# Designing a minibinder against an ArsR-family regulator

The target is an ArsR-family transcriptional regulator from Bacteroidota, possibly just one domain of it.

Target sequence: MATEKVMDDEKRVDKAAYVLKAVAHPLRIKIIQMLNDSKELNVSTIYKNLNAEQSLISHHLINMRDKGILDIRRSGKNIYYFLVDTAVAEVIDCIYKSKILA

Starting minibinder: MARENRELIEEMTRLAMDVYRRYPDLNEEEQSDLIALFLLIALFAKEARKLPPGEAIPRRVRRRVRQVFRRMLRQLRRKIRRHLRRGGQ

Modelled complex:
């Protein structure tokens, strides 16, 4: 039984726009897609697969983590990034499936 | 999908596509802003498809989505105008 709340819905729209604005970069979209496919990845795997410089990838990862889009998990000496919420990847997938935008 | 949802999607799509077609040489920041507009359209469309046939997303939510979209579009248009003025001099 779902109950809709006026303020809750409007706050969700505003929050969604903030997140969408933060991820609206071609390279960030690719990173998000990789993390969605692989659950979690370290920086080395990401920049090697994207054929991009480590410093550039690290910049995007740190920025998205600071905004709550990604987070880290430590496993021994390794640091892995993962999506806090996979919903962002689902929205990105909708663009690729849309005939209007293709 | 409900007519009200479709009409908002078409309105937003038309406006975002106008920017895309009119300005082929957007800089990185402008491209990101345009991508954000399309992501918002995609999110709205995804949520609309979750509803039973004929059921519209609540009017308050549709109004807020339109408001947010138009604010983002105005900000993008201002950036483009500044970009073109410098490039045109």
């Amino acid at each position: 039984m779902a109950t809709e709340k006026v303020m809750d819905d409007e706050k969700r729209v505003d929050k969604a726009a903030y997140v969408l604005k933060a991820v609206a970069h071609p390279l960030r979209i690719k990173i998000i897609q990789m993390l969605n496919d692989s659950k979690e990845l370290n920086v080395s795997t990401i920049y090697k697969n994207l054929n991009a410089e480590q410093s550039l990838i690290s910049h995007h990862l740190i920025n998205m983590r600071d905004k709550g889009i990604l987070d880290i998990r430590r496993s021994g000496k390794n640091i892995y990034y993962f999506l806090v919420d996979t919903a962002v990847a689902e929205v990105i997938d909708c663009i690729y499936k849309s005939k209007i935008l293709a | 999908m409900a007519r009200e949802n479709r009409e908002l999607i078409e309105e937003m799509t038309r406006l975002a596509m106008d920017v895309y077609r009119r300005y082929p040489d957007l800089n990185e920041e402008e491209q990101s802003d345009l991508i954000a507009l399309f992501l918002l359209i995609a999110l709205f469309a995804k949520e609309a498809r979750k509803l039973p046939p004929g059921e519209a997303i609540p009017r308050r939510v549709r109004r807020r989505v339109r408001q947010v979209f138009r604010r983002m579009l105005r900000q993008l248009r201002r950036k483009i105008r500044r970009h073109l003025r410098r490039g045109g001099q």

All structures and binding effects here are computed rather than measured, and they may be mistaken.

## The binder's second and third helices

Step 1 applies A42L to the starting design, our first template, and the predicted effect is strongly negative. In binder helix 2, Ala42 rests against the target's Ile95. Leucine touches the same residue and finds no new partner, while the binder's Ile35 loses contact with target Pro26. The likely explanation is that alanine already fills the space, so a larger side chain shifts the helix. The template keeps Ala42.

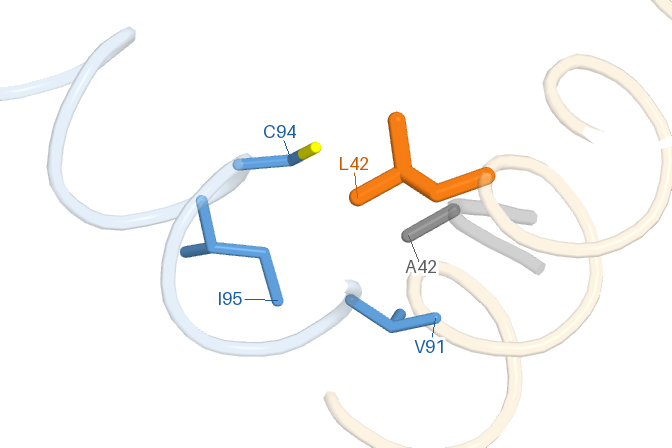
A42L near Val91, Cys94 and Ile95, with the old side chain gray, the new one orange and target residues blue. Only one of the repeated predictions is pictured each time, with dashes for its possible hydrogen bonds; the description keeps to bonds found in a majority of the models.

Step 2, R64Y, ranks lower than the template. Arg64, in binder helix 3, lies against the target's Val13 and forms a salt bridge with Asp14. Tyrosine packs along Glu10, Val13 and Asp14 and hydrogen-bonds to Asp14, but it carries no charge. On this acidic stretch of target helix, extra packing apparently cannot repay the loss of an ion pair, and arginine stays.

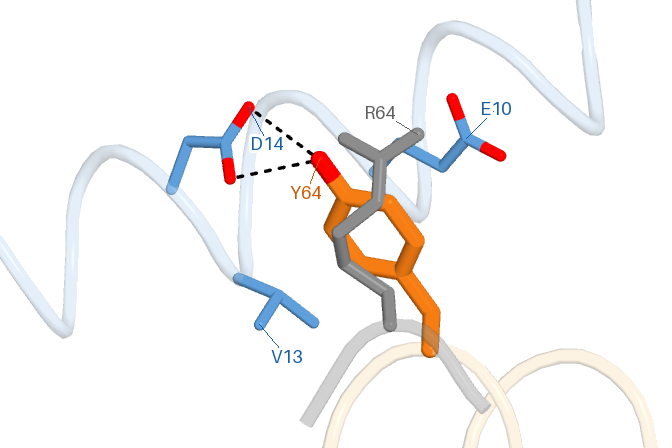
R64Y beside target Glu10, Val13 and Asp14.

With V61T in step 3, the modelled interface deteriorates. Val61, also in helix 3, packs against the target's Asp9, whereas threonine only grazes Asp9 and Val13. The two side chains have nearly the same shape, but threonine trades a methyl for a hydroxyl. That hydroxyl probably costs nonpolar packing without earning a hydrogen bond to the target. Valine is retained.

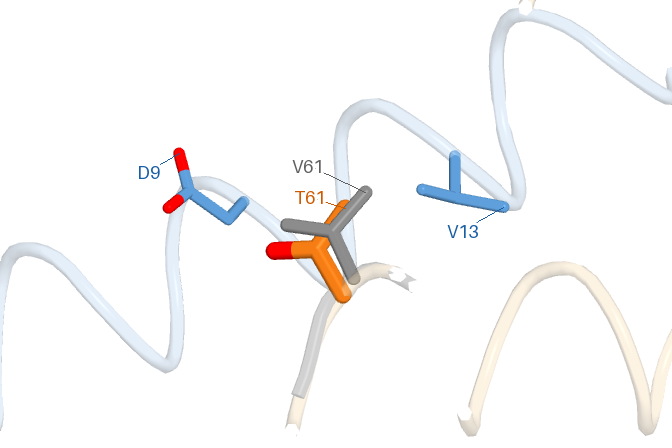
V61T with target Asp9 and Val13.

Step 4 makes Q75M, which is predicted to be harmless. Gln75, farther along helix 3, just brushes the target's Lys21, and methionine makes no lasting contact at all. A position this peripheral seems to have little influence. With nothing gained, the template keeps glutamine.

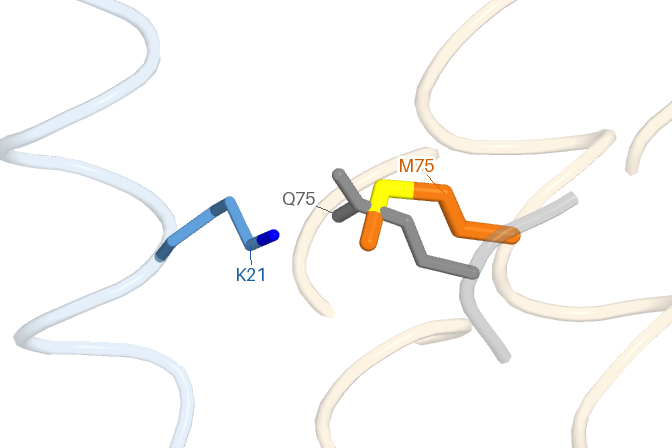
Q75M and the target's Lys21.

## Position 36 and the arginines of helix 3

In step 5, A36E is computed to be very unfavorable. Ala36 of binder helix 2 packs against the target's Lys21, and glutamate touches both Lys21 and Ala24. An acid next to a lysine looks attractive, yet no salt bridge forms. The helix may simply lie too close to the target here to accommodate a long, charged side chain. The edit is dropped.

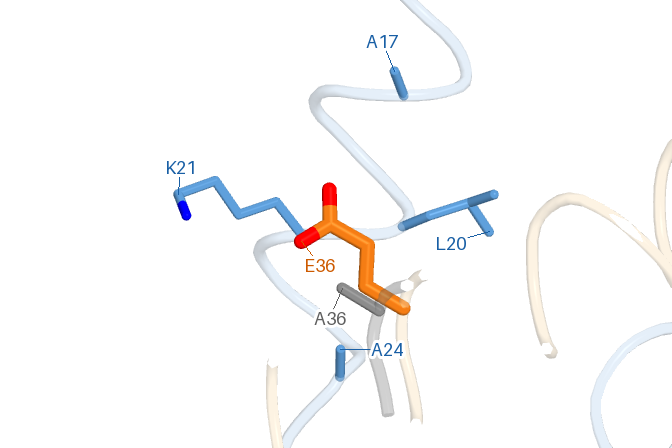
A36E among target Ala17, Leu20, Lys21 and Ala24.

Step 6 puts A36I at the same site, and the design ranks far lower. Where alanine sat against the target's Lys21, the isoleucine variant has no reliably modelled binding arrangement, so its contacts cannot be interpreted. Since a charged and a nonpolar replacement both fare badly, size is the likeliest common cause. Ala36 remains.

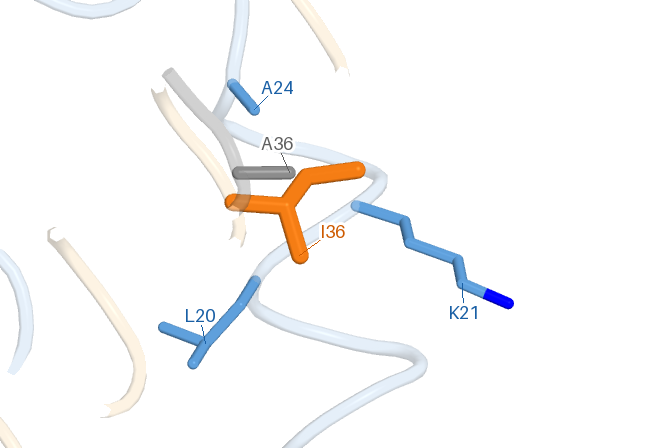
A36I near target Leu20, Lys21 and Ala24.

The edit in step 7, R60E, is predicted to be very harmful. Arg60 in helix 3 packs against the target's Val6, as does the glutamate that replaces it, and the binder's Met17 even picks up a contact with target Ile100. These contacts do not explain the decline. Charge may: the nearby target helix carries Asp9 and Glu10, which would attract arginine and repel glutamate even without a direct salt bridge. We keep Arg60.

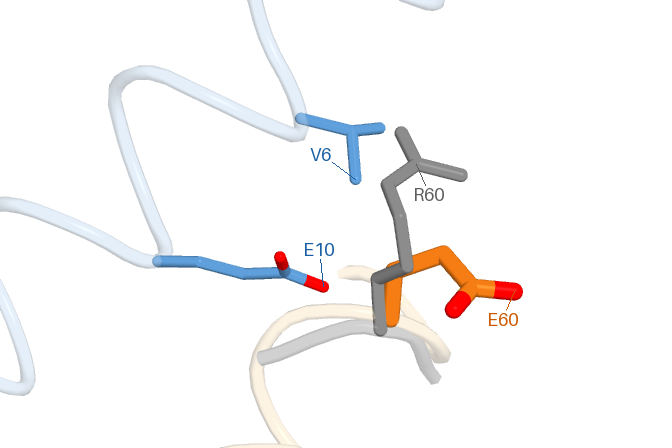
R60E beside target Val6 and Glu10.

For step 8, R64M, the predicted effect is large and negative. Methionine resembles the long, flexible stem with which arginine covers the target's Val13, but it offers nothing polar to Asp14. The variant cannot be placed on the target with confidence. Tyrosine, which could still hydrogen-bond to Asp14, lost less, suggesting that this aspartate needs a partner. The template is unchanged.

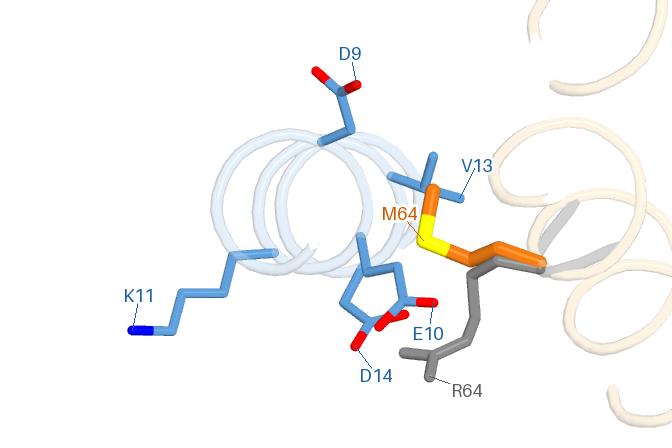
R64M, with the variant laid onto the earlier design's pose, near target Glu10, Val13 and Asp14.

## The target loop at Ala24 and His25

Step 9 introduces S32D, and the modelled interface improves. Ser32, early in binder helix 2, hydrogen-bonds to the backbone of the target's Ala24. Aspartate gives up that bond and instead packs against both Ala24 and His25. A short acidic side chain plausibly fits this loop more closely, and it could benefit from any positive charge on the histidine, although no salt bridge is seen. The Asp32 design becomes the template.

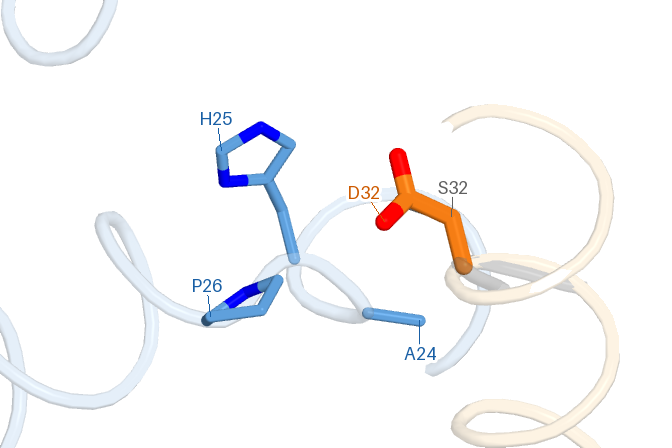
S32D at target Ala24, His25 and Pro26.

Step 10, I35M, is computed to be unfavorable relative to this new template. Ile35 sits a helical turn beyond Asp32 and packs against the target's Ala24 and Pro26. Methionine keeps Ala24 but exchanges Pro26 for Ile29. Both side chains are nonpolar, so shape probably decides: compact, branched isoleucine covers the proline, while the more flexible methionine reaches elsewhere. Isoleucine stays.

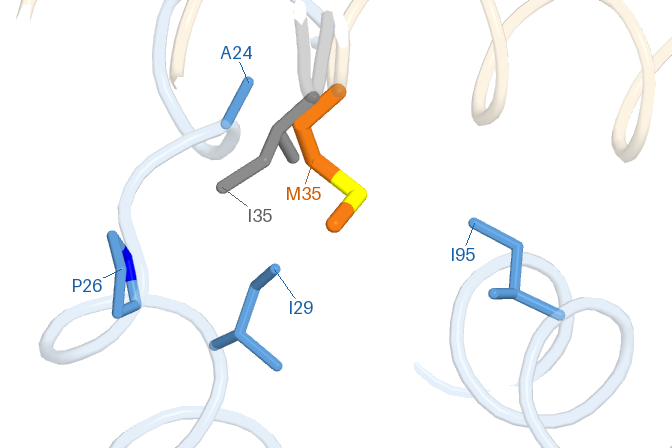
I35M among target Ala24, Pro26, Ile29 and Ile95.

In step 11 the edit is D32E, and it ranks lower. Like aspartate, glutamate packs against the target's Ala24 and His25, and it adds a hydrogen bond to His25. The contacts alone therefore do not account for the result. The extra methylene may bring strain or more flexibility to restrain. Both serine and glutamate make a hydrogen bond here, yet both trail aspartate, which is carried forward.

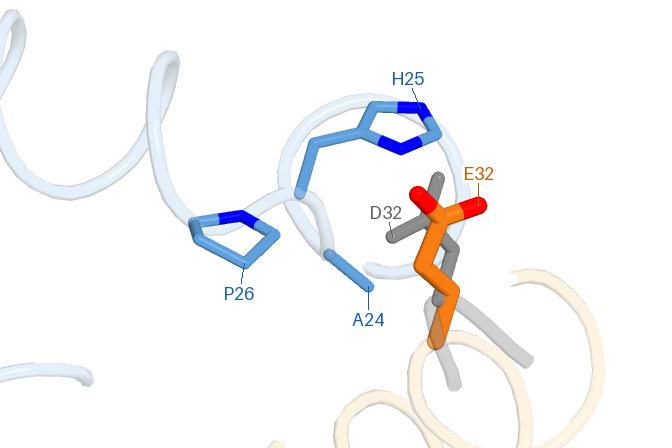
D32E at target Ala24, His25 and Pro26.

## Charged side chains around the core

Step 12 tries R64E, and the modelled interface deteriorates sharply. In the current template, Arg64 packs against the target's Glu10 and Val13 and pairs with Asp14. The glutamate variant yields no trustworthy complex. It removes the salt bridge and presumably sets a negative charge among the target's own acids. Together with tyrosine and methionine, this points to a need for positive charge, and Arg64 is retained.

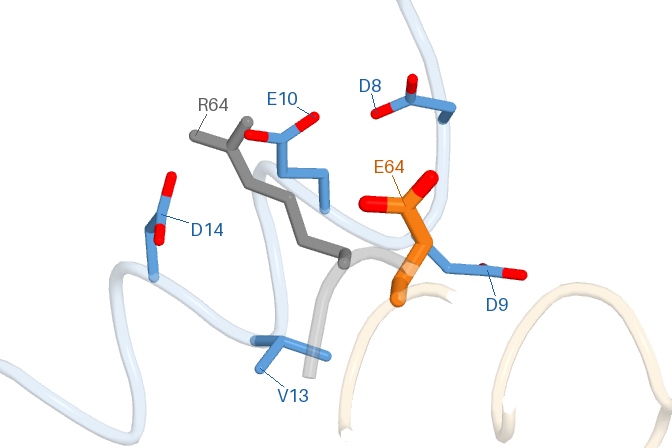
R64E near target Asp9, Glu10, Val13 and Asp14.

R49A, in step 13, is predicted to be harmful. Arg49, late in binder helix 2, only skims the target's Cys94, and alanine has no consistent target contact. So faint a contact hardly explains the loss. Arginine might contribute longer-range attraction to the target or support the binder's own fold. It stays in the template.

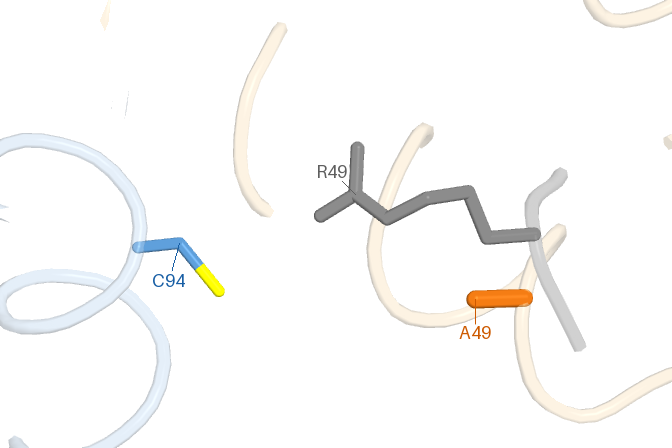
R49A and the target's Cys94.

## The hydrophobic core and its rim

Step 14 makes L39F, and the design ranks much lower. Leu39, in the middle of binder helix 2, nestles among the target's Leu20, Ala24, Ile92 and Ile95, spanning parts of the chain that are distant in sequence. With phenylalanine, the binder's placement becomes uncertain. A broad, rigid ring probably cannot fit a pocket that leucine already fills, so Leu39 is kept.

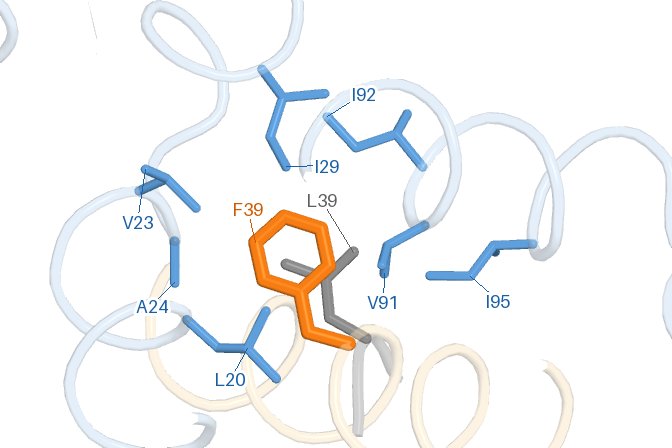
L39F among target Leu20, Ala24, Ile92 and Ile95.

For L43W in step 15, the predicted effect is positive. Leu43, a turn beyond Leu39, packs against the target's Leu20 and Val91. Tryptophan keeps both and extends to Val13 and Ala16. Elsewhere, the binder's Glu47 gains a salt bridge with target Arg12, while binder Leu40 loses contact with target Leu20. This site seems to have spare room, with nonpolar surface that a large ring can cover. Trp43 joins Asp32 in the template.

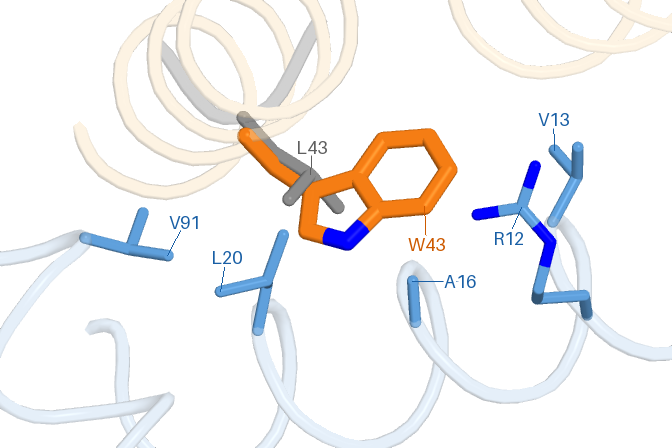
L43W with target Arg12, Val13, Ala16, Leu20 and Val91.

Step 16 follows with W43F, which is computed to be about neutral. Phenylalanine preserves tryptophan's contacts with the target's Ala16, Leu20 and Val91 but falls short of Val13. That last contact thus appears dispensable. What the two rings share, and leucine lacked, is aromatic bulk that reaches Ala16. As phenylalanine brings no clear advantage, the template keeps tryptophan.

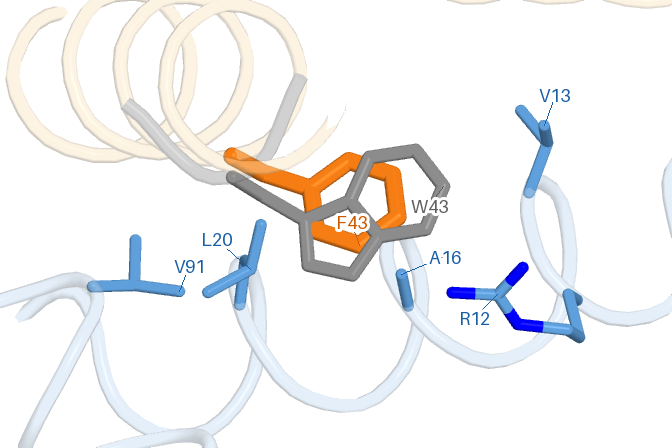
W43F with target Val13, Ala16, Leu20 and Val91.

In step 17, K79R is predicted to be harmless. Lys79 of helix 3 lay near the like-charged target Lys21 in the starting design, but in the current template it has no persistent target contact, and neither does arginine. Exchanging one positive side chain for another away from the interface would be expected to matter little. Lysine remains.

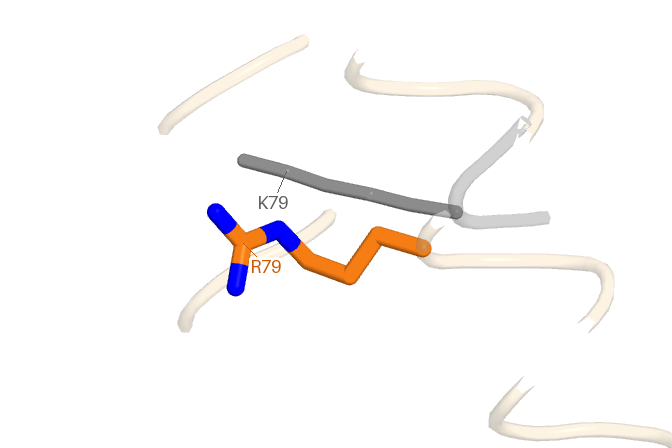
K79R, with no target residue close enough to be drawn.

Step 18, L39I, is computed to be strongly unfavorable. Isoleucine still touches the target's Leu20, Ala24 and Ile95, but it loses leucine's contact with Ile92, and the salt bridge between binder Glu47 and target Arg12 disappears. The two side chains are isomers, with isoleucine branching closer to the backbone. That probably leaves part of the pocket unfilled and shifts the helix. As with phenylalanine, being hydrophobic is not enough, and Leu39 stays.

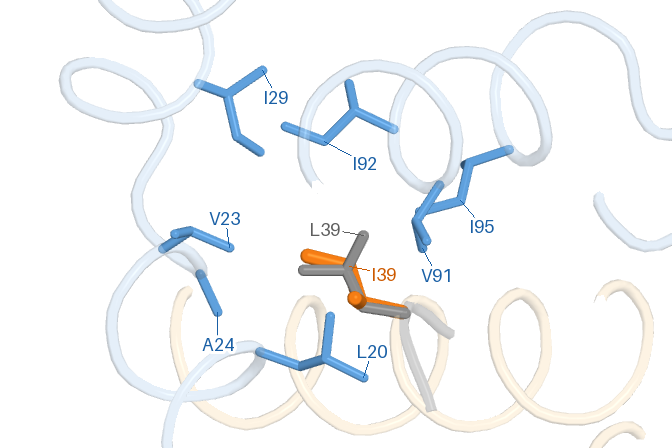
L39I among target Leu20, Ala24, Ile92 and Ile95.

## The interface as a whole

The best design is the template from step 15, carrying S32D and L43W. It ranks far higher than the starting design, and its interface is predicted with confidence.

Final sequence: MARENRELIEEMTRLAMDVYRRYPDLNEEEQDDLIALFLLIAWFAKEARKLPPGEAIPRRVRRRVRQVFRRMLRQLRRKIRRHLRRGGQ

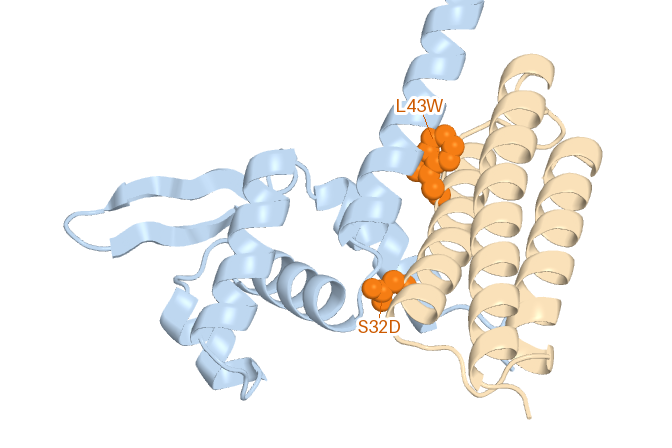
The whole final complex, with the target pale blue, the binder pale orange and the changed side chains, Asp32 and Trp43, as orange spheres.

The predictions favor a binder whose second helix matches the target's nonpolar surface closely. Position 39 calls for leucine, in the pocket formed by target Leu20, Ala24, Ile92 and Ile95. Position 43 prefers an aromatic ring, either tryptophan or phenylalanine, over target Ala16, Leu20 and Val91. Positions 36 and 42 do best as small alanines. At the target loop, the preferred residues are a short aspartate at 32, against His25, and isoleucine at 35, against Pro26.

Along the target's acidic first helix, the predictions favor arginines at binder positions 60 and 64, the latter paired with Asp14, and a nonpolar valine at 61. Arg49 is also worth keeping, though the reason is unclear. The final model includes salt bridges from binder Lys46 to target Glu90 and from binder Glu47 to target Arg12, along with packing of binder Met17 and Tyr20 against target Leu101, but no edit tests these positions directly. Positions 75 and 79 tolerate the replacements tried.

The changes to avoid, according to these predictions, are added bulk at 36 or 42, a different side-chain shape at 35 or 39, a longer acid at 32, a hydroxyl in place of a methyl at 61, and any edit that removes or reverses the positive charge facing the target's Glu10 and Asp14.